# Minibinder substitutions against chorismate lyase

The target is chorismate lyase from Methanobrevibacter.

Target sequence: MIYEGNQLINETREKIAELENEHNITLSTTQKILLSLKGPVTPILDVLYGTVNLFVLDQHLMEADETIVDLLDVEIGDEIDSREVIVHKNGRPLIYARSYIPTARCSDAVLKDLSEKHLTTGSIMAKNNIETMRKINEIFIEKPNPILQELFHTSEVMIARRYVMVHGKKPVIWTEEKYPISYFRD

Starting binder sequence: EDDDDDEDDEELIIIELLALLRIAQIMRRIGRKSEKLEKVQEELKDGDDDDGDEKEEEIKEIAEELRELDEDLKEFIALLAKLRKIRRRRQ

Modelled complex:
């Protein structure tokens, strides 16, 4: 148990070190915490900045394509809730996230909370007493698309991670989180 | 046929980008007004100025502006969602 926990920490540490070496950068303490975090992000942001809120930019049902099948171990055509959000402090964007949520793996209570559009996926799981573990698949840097450039009012590169939330050995939510590289640099 | 579809798609993309630009502008205005509100509230608490009535009225004005901006933001986010839904159906 303890050795397995240390192995998971080491894998994330290695991903961060590879990113730093590849791009010749040094990430801050706060950035490293956010990238390695296995629990919900909003309580951390609340401690650092006070109350944060959510804008749901888009949320719609779609059918799983080949990409989503690979991400979530679902079948072609399975119903997916696709959700795009900005976590913000008083209108200032902090984190952008895209999530894919197989609705067949959601209880009615989770589906109702998703429809209310004010809670992050992590908060919805916690509210409904659904224990999840985040498996961090990728940590990377990329240029923002035009939407993100306008929302964050910047063209600088973004730090990103991709992970799945796992419950009962099944992936229940895939998420990609992004923020500008200048953010969280204390 | 095909020309009309291409022009409609371009118009939808432009309108979607304009809605997004407006959303970003409103978010920045909310940020600036929220910062100003916090500053005026701190000045009122400190009691450094003898103009407390003027500051209380300023707080009410800023709060009303923030409510109006929030309503505008919700309208444009809803518009963005409708435009993106239309584009998805054409793909």
């Amino acid at each position: 148990m303890i050795y397995e926990g240390n192995q998971l920490i080491n894998e994330t540490r290695e991903k961060i070190a590879e990113l730093e070496n590849e791009h010749n950068i040094t990430l801050s303490t706060t950035q490293k915490i956010l990238l390695s975090l296995k629990g919900p992000v909003t309580p951390i942001l609340d401690v650092l900045y006070g109350t944060v809120n959510l804008f749901v930019l888009d949320q719609h049902l779609m059918e799983a394509d080949e990409t989503i099948v690979d991400l979530l171990d679902v079948e072609i055509g399975d119903e997916i809730d696709s959700r795009e959000v900005i976590v913000h402090k008083n209108g200032r964007p902090l984190i952008y996230a895209r999530s894919y949520i197989p609705t067949a793996r959601c209880s009615d209570a989770v589906l109702k909370d998703l429809s209310e559009k004010h809670l992050t996926t992590g908060s919805i799981m916690a509210k409904n007493n659904i224990e999840t573990m985040r498996k961090i698949n990728e940590i990377f840097i990329e240029k923002p698309n035009p939407i993100l450039q306008e929302l964050f009012h910047t063209s600088e590169v973004m730090i990103a991670r991709r992970y799945v939330m796992v419950h009962g050995k099944k992936p229940v939510i895939w998420t990609e989180e992004k923020y500008p590289i200048s953010y969280f640099r204390d | 046929e095909d020309d009309d579809d291409d022009e409609d798609d371009e118009e939808l993309i432009i309108i979607e980008l304009l809605a997004l630009l407006r959303i970003a502008q409103i978010m920045r205005r909310i940020g600036r007004k929220s910062e100003k509100l916090e500053k005026v509230q701190e000045e009122l608490k400190d009691g450094d100025d003898d103009d407390g009535d003027e500051k209380e009225e300023e707080i009410k004005e800023i709060a009303e502006e923030l409510r109006e901006l929030d309503e505008d933001l919700k309208e444009f986010i809803a518009l963005l969602a409708k435009l993106r839904k239309i584009r998805r159906r054409r793909q």

Nothing here has been measured: all structures and all effects on binding are a model's predictions.

Variant 1. Met27Leu/Gly31Tyr/Arg88Thr leaves the binder's predicted hold on the target far looser than that of the starting design, which serves as the reference. In the reference, Met27 on helix 1 rests against target Phe55, Gly91 and Pro93, and Gly31 shares a backbone hydrogen bond with target Asn90. Arg88, on helix 2, forms a salt bridge with target Asp58 and both packs against and hydrogen-bonds to target His60. The variant cannot be placed reliably on the target, and no single substitution can be blamed.

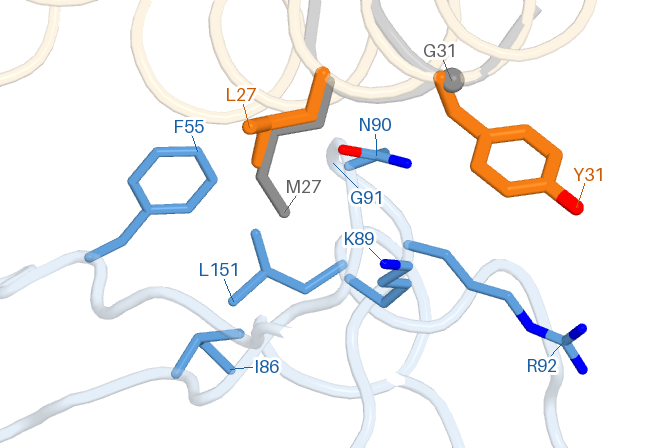
Met27Leu/Gly31Tyr laid onto the reference pose, with old side chains gray, new ones orange, and target residues, including Phe55, Asn90 and Gly91, blue. Here and below, any dashes link polar atoms that lie close in one sampled model; only those that persist from model to model count as bonds in the text.

Variant 2. Arg88His is predicted to make the design bind worse. The model finds no dependable binding position for this variant. Histidine is shorter than arginine and mostly neutral, so it probably cannot replace the charge pairing with target Asp58.

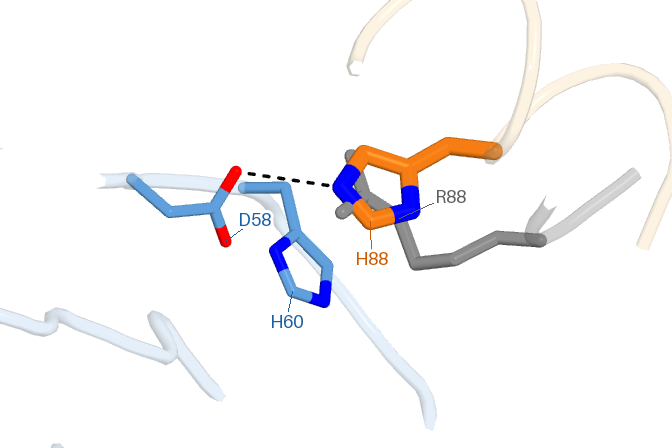
Arg88His with target Asp58 and His60.

Variant 3. In the presence of Arg84Ala, modelled binding appears greatly diminished. Binder Arg84, on helix 2, forms a salt bridge with target Glu84, although it also lies near the positive target Arg98. With alanine, the arrangement of the complex becomes uncertain. This suggests that the long, basic side chain contributes more than any repulsion costs.

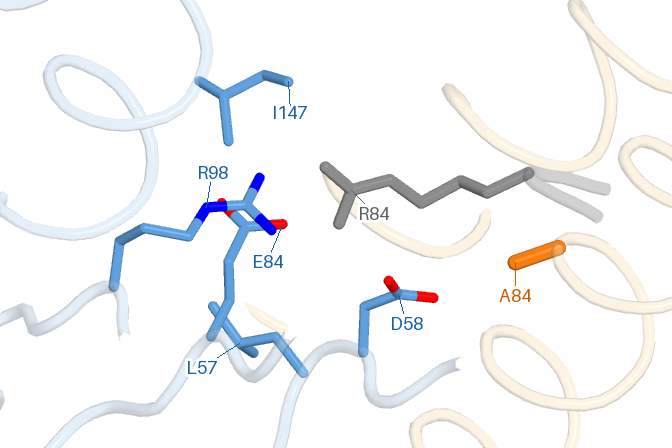
Arg84Ala with target Asp58, Glu84 and Arg98.

Variant 4. Predicted affinity with Ala81Pro shows a steep decline from the reference. Binder Ala81 only grazes target Asp58, and the variant has no trustworthy pose to inspect. Proline lacks the backbone NH needed for helical hydrogen bonding, so it probably distorts helix 2 just ahead of Arg84 and Arg88.

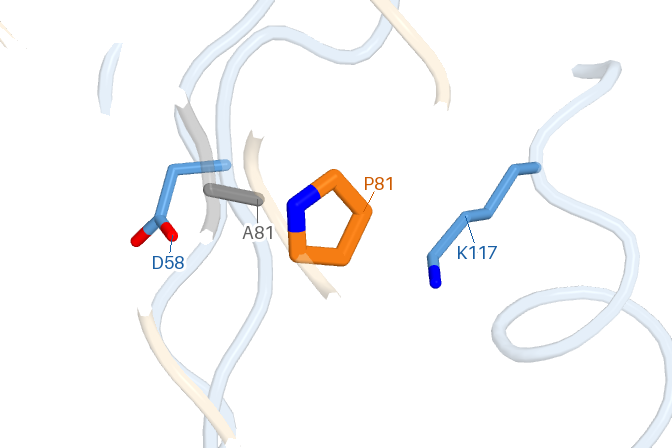
Ala81Pro with target Asp58 and Lys117.

Variant 5. Leu21Ala/Glu38Val/Leu73Glu leaves the computed hold on the target much looser. In the reference, Leu21 brushes target Glu150, Glu38 hydrogen-bonds to target Asn90, and Leu73 lies against target Phe55. The new contacts cannot be read with confidence. Placing a carboxylate against an aromatic ring is a plausible cost, but the effects of the three substitutions are not separated.

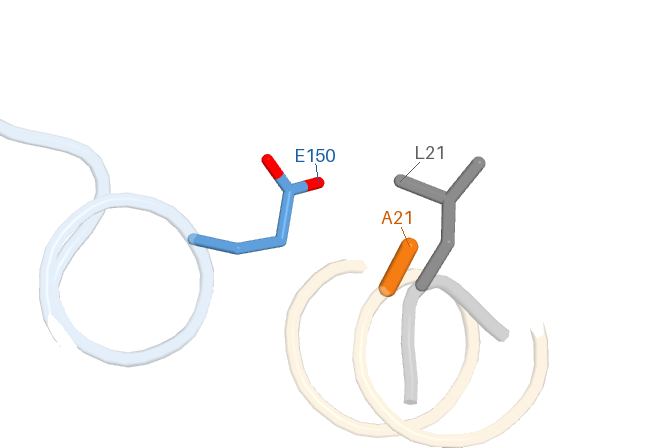
Leu21Ala with target Glu150.

Variant 6. Glu38Asp is expected to make the design bind about as well as before. Aspartate keeps the charge at this helix 1 position but is shorter, and the hydrogen bond to target Asn90 disappears without a stable replacement. That bond therefore seems dispensable. The starting design remains the reference.

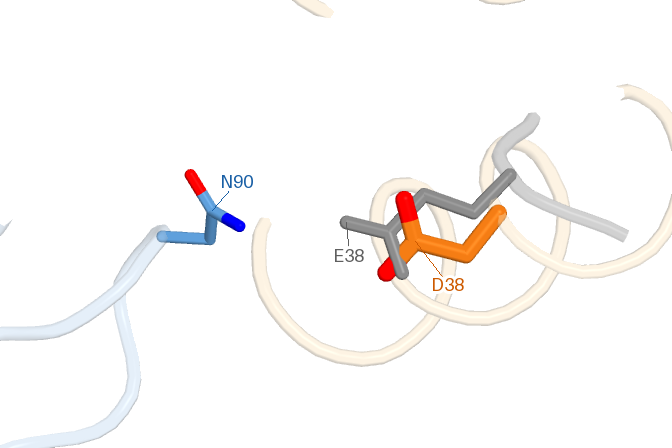
Glu38Asp with target Asn90.

Variant 7. With Arg28Tyr/Ile77Val/Arg84Glu present, predicted binding appears sharply diminished. In the reference, Arg28 leans on target His153, Ile77 meets target Phe55, and Arg84 pairs with target Glu84. The model cannot settle on a placement for the variant. Reversing the charge at binder position 84 would set one acid against another, a likely penalty, though the other two substitutions may contribute.

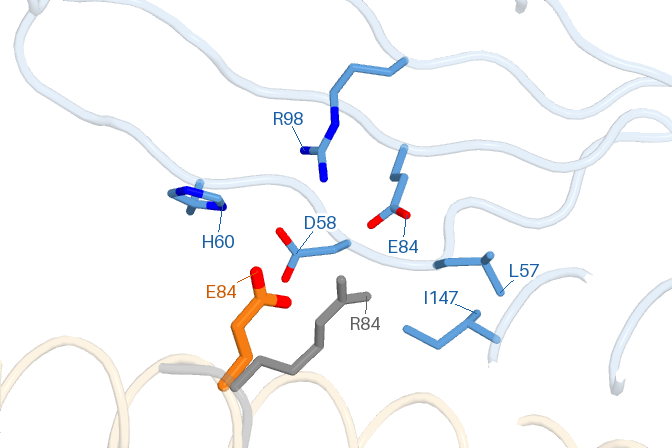
Arg84Glu laid onto the reference pose, with target Asp58, Glu84 and Arg98.

Variant 8. Predicted affinity with Leu20Ile shows an improvement over the reference. Leucine at this helix 1 position contacts Ile147 and Leu151 on a target helix, while isoleucine contacts only Ile147 in this model. The contacts do not explain the gain, although the differently branched side chain may fit this nonpolar patch better. This variant becomes the reference.

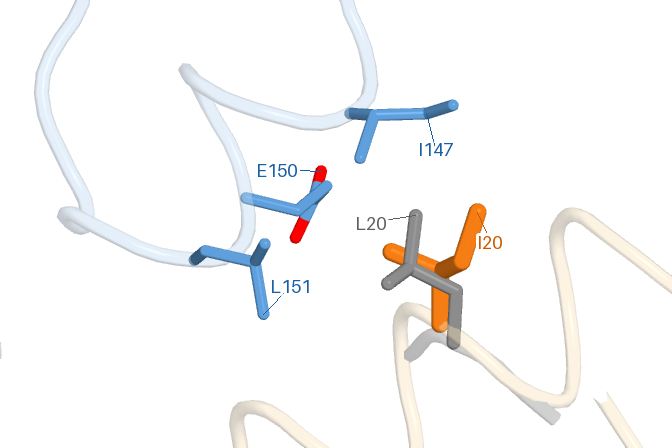
Leu20Ile with target Ile147, Glu150 and Leu151.

Variant 9. Ile77Glu leaves the modelled hold on the target about as it was. In the current reference, Ile77 on helix 2 only skims target Phe55, Val56 and Leu57. Glutamate lies against Phe55 and hydrogen-bonds to the Val56 backbone. Elsewhere, binder Ile23 gains contact with target Phe55, while binder Met27 trades target Phe55 and Pro93 for His88. The gains and losses may cancel, and the substitution is not kept.

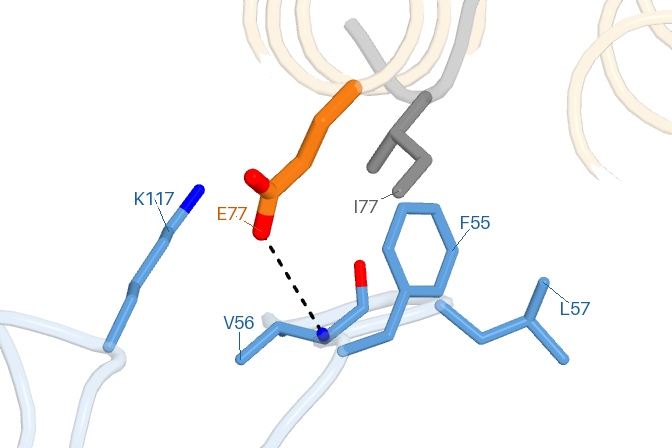
Ile77Glu with target Phe55, Val56 and Leu57.

Variant 10. Gly31His is predicted to make the design bind better. The backbone hydrogen bond from this helix 1 position to target Asn90 survives, and the new side chain settles against target Arg92. The gain plausibly comes from adding a packing surface, which glycine lacks, while preserving the bond to the target loop. His31 joins Ile20 in the reference.

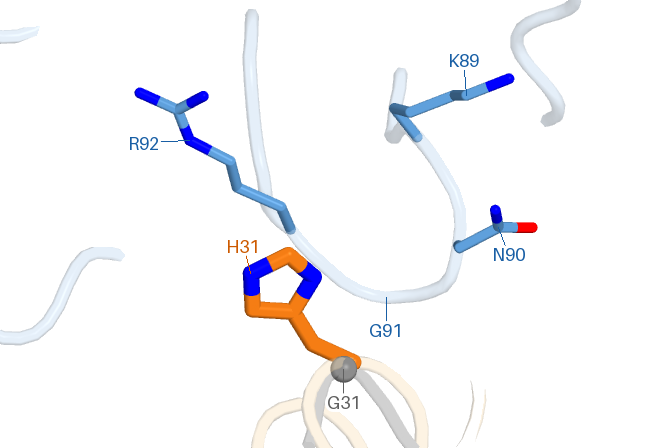
Gly31His with target Asn90, Gly91 and Arg92.

Variant 11. In the presence of Ile20Leu/Leu73Ile/Arg84Val, computed binding appears greatly diminished. In this reference Ile20 touches both target Ile147 and Leu151, whereas leucine keeps only Ile147. Binder position 73 still meets target Phe55. Val84 rests against target Asp58 but cannot form the salt bridge to target Glu84. Binder Ile30 gains target Gly91, Ile77 shifts from target Leu57 to Phe55, and Glu38 loses its hydrogen bond. Undoing Leu20Ile and removing Arg84 probably both contribute, given variants 8 and 3.

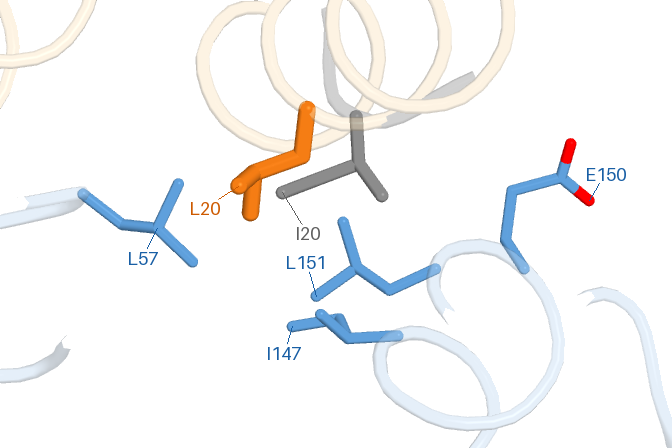
Ile20Leu with target Leu57, Ile147 and Leu151.

Variant 12. Predicted affinity with Ile30Met shows no clear departure from the reference. Either side chain at this helix 1 position makes only glancing contact with target Asn90 and Gly91. The binder loses the Glu38 bond to target Asn90 and the Ile77 contact with target Leu57, apparently at little cost. Ile30 is retained.

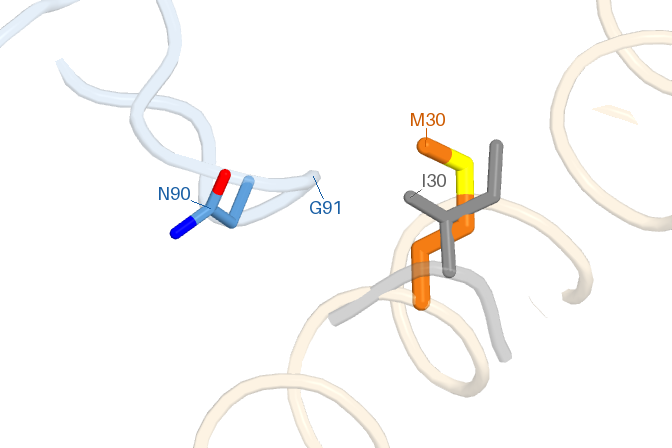
Ile30Met with target Asn90 and Gly91.

Variant 13. Arg88His, now in the design carrying Ile20 and His31, leaves the predicted hold looser. His88 hydrogen-bonds to target Asp58 and His60 and still lies against His60, but the salt bridge is gone. Other contacts shift too: binder Leu17 gains target Ile147, and binder Ile23 and Ile77 replace Leu73 against target Phe55. Together with variant 2, this suggests that hydrogen bonds alone do not make up for arginine's charge and reach.

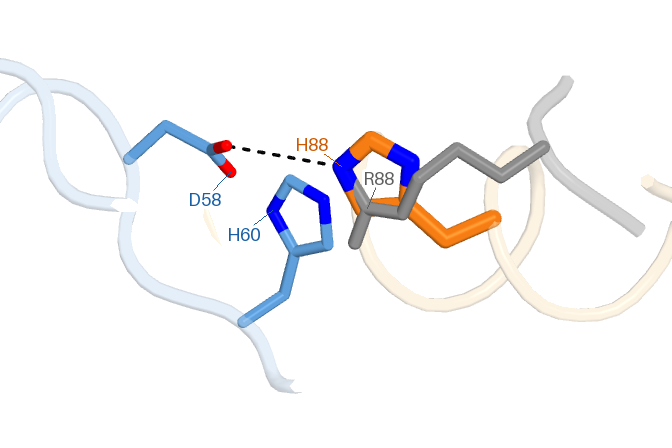
Arg88His with target Asp58 and His60.

Variant 14. Glu16Lys/Leu17Phe/Ala81Ile makes the design bind worse in the model. On helix 1, Glu16 and Leu17 scarcely reach target Ile147. Lys16 instead contacts target Asp58 and forms a salt bridge with target Glu84, near the like charge of target Arg98. Phe17 covers target Pro146 and Ile147, while binder position 81 stays marginal. Binder Arg84 and Arg88 both lose their salt bridges. Lysine may compete for the same acidic patch, but its effect is not isolated.

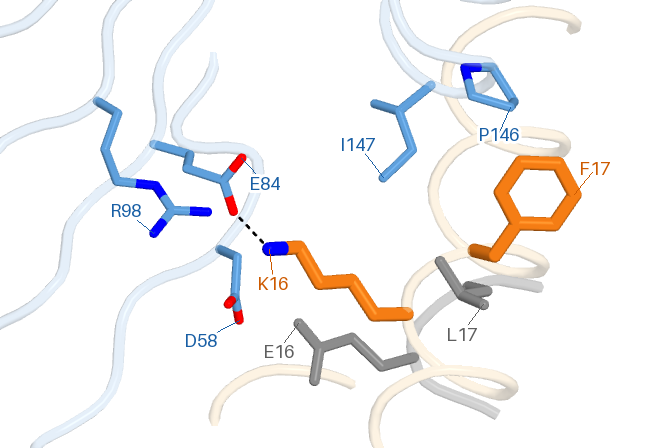
Glu16Lys/Leu17Phe, with the old binder laid onto the new pose, near target Asp58, Glu84, Arg98, Pro146 and Ile147.

Variant 15. With Leu17Met/Asp70Trp/Leu73Phe present, predicted binding appears enhanced. Where Leu17 only brushes target Ile147, Met17 extends across target Pro146, Ile147 and Glu150. On helix 2, Asp70 has no stable partner, whereas Trp70 lies against target His88. Phe73 maintains the contact with target Phe55. Binder Ile77 moves from target Leu57 to Phe55, and the Glu38 hydrogen bond is lost. Broader packing from both helices is a likely explanation, though the credit belongs to the set. All three substitutions enter the reference.

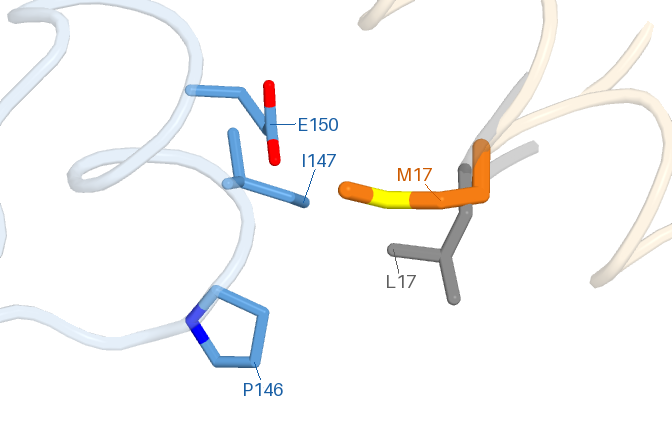
Leu17Met with target Pro146, Ile147 and Glu150.

Variant 16. Computed affinity with Ile77Phe shows a large decline from the reference. Ile77 contacts target Phe55, while phenylalanine also reaches target Val56 and Leu57. Binder Met17 loses its contact with target Glu150. These changes hardly account for so large a drop. A bulky, rigid ring one turn from binder Phe73 may disturb how the helices sit on the target.

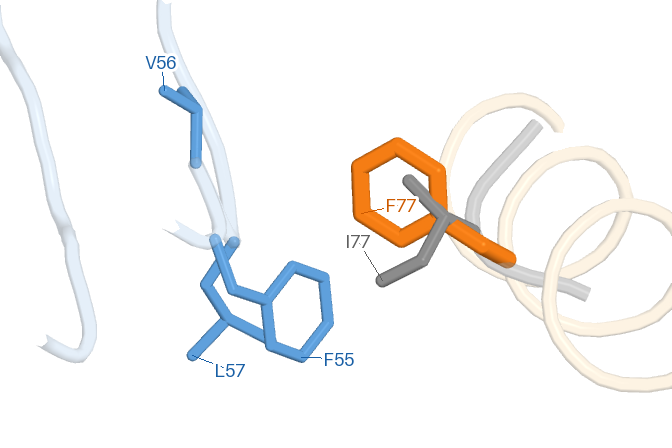
Ile77Phe with target Phe55, Val56 and Leu57.

The best design overall is variant 15, which carries Leu17Met/Leu20Ile/Gly31His/Asp70Trp/Leu73Phe. It is predicted to bind far better than the starting design, and its interface is modelled with confidence.

Final binder sequence: EDDDDDEDDEELIIIEMLAILRIAQIMRRIHRKSEKLEKVQEELKDGDDDDGDEKEEEIKEIAEELRELWEDFKEFIALLAKLRKIRRRRQ

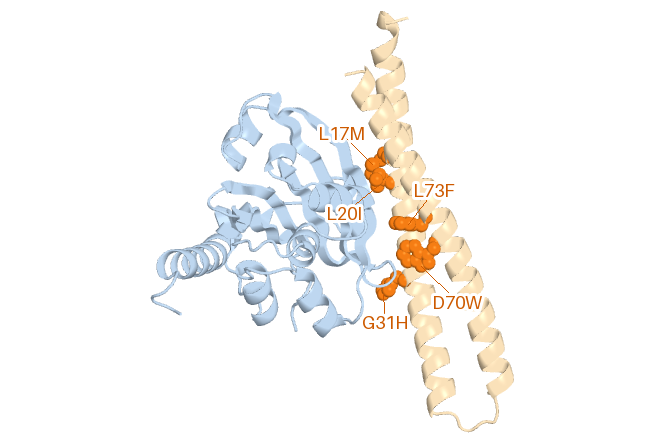
The whole final complex, with the target pale blue, the binder pale orange, and side chains that differ from the start as orange spheres.

Against this target, the predictions favor broad packing from both binder helices, with arginines facing the acidic patch. On helix 1, they favor nonpolar side chains against the target helix bearing Pro146, Ile147, Glu150 and Leu151: Ile20 in particular, alongside Met17, Leu21 and Ala24. Binder Met27 lies against target Phe55, Gly91 and Pro93, and His31 combines a backbone bond to target Asn90 with packing against target Arg92. On helix 2, the preferred design sets aromatic Trp70 against target His88, and Phe73 and Ile77 against target Phe55. Met17, Trp70 and Phe73 are supported only as a group.

Arginine is favored at binder position 88, where it engages target Asp58 and His60. It is also favored at binder position 84, although in the final model that residue rests against target Asp58 without the earlier salt bridge to target Glu84. Binder positions 30 and 38 tolerate conservative substitutions, and position 77 tolerates glutamate. The predictions argue against replacing either arginine, placing proline at position 81, or enlarging position 77 to phenylalanine. With less certainty, they also disfavor an acid at binder position 73 and a lysine at position 16.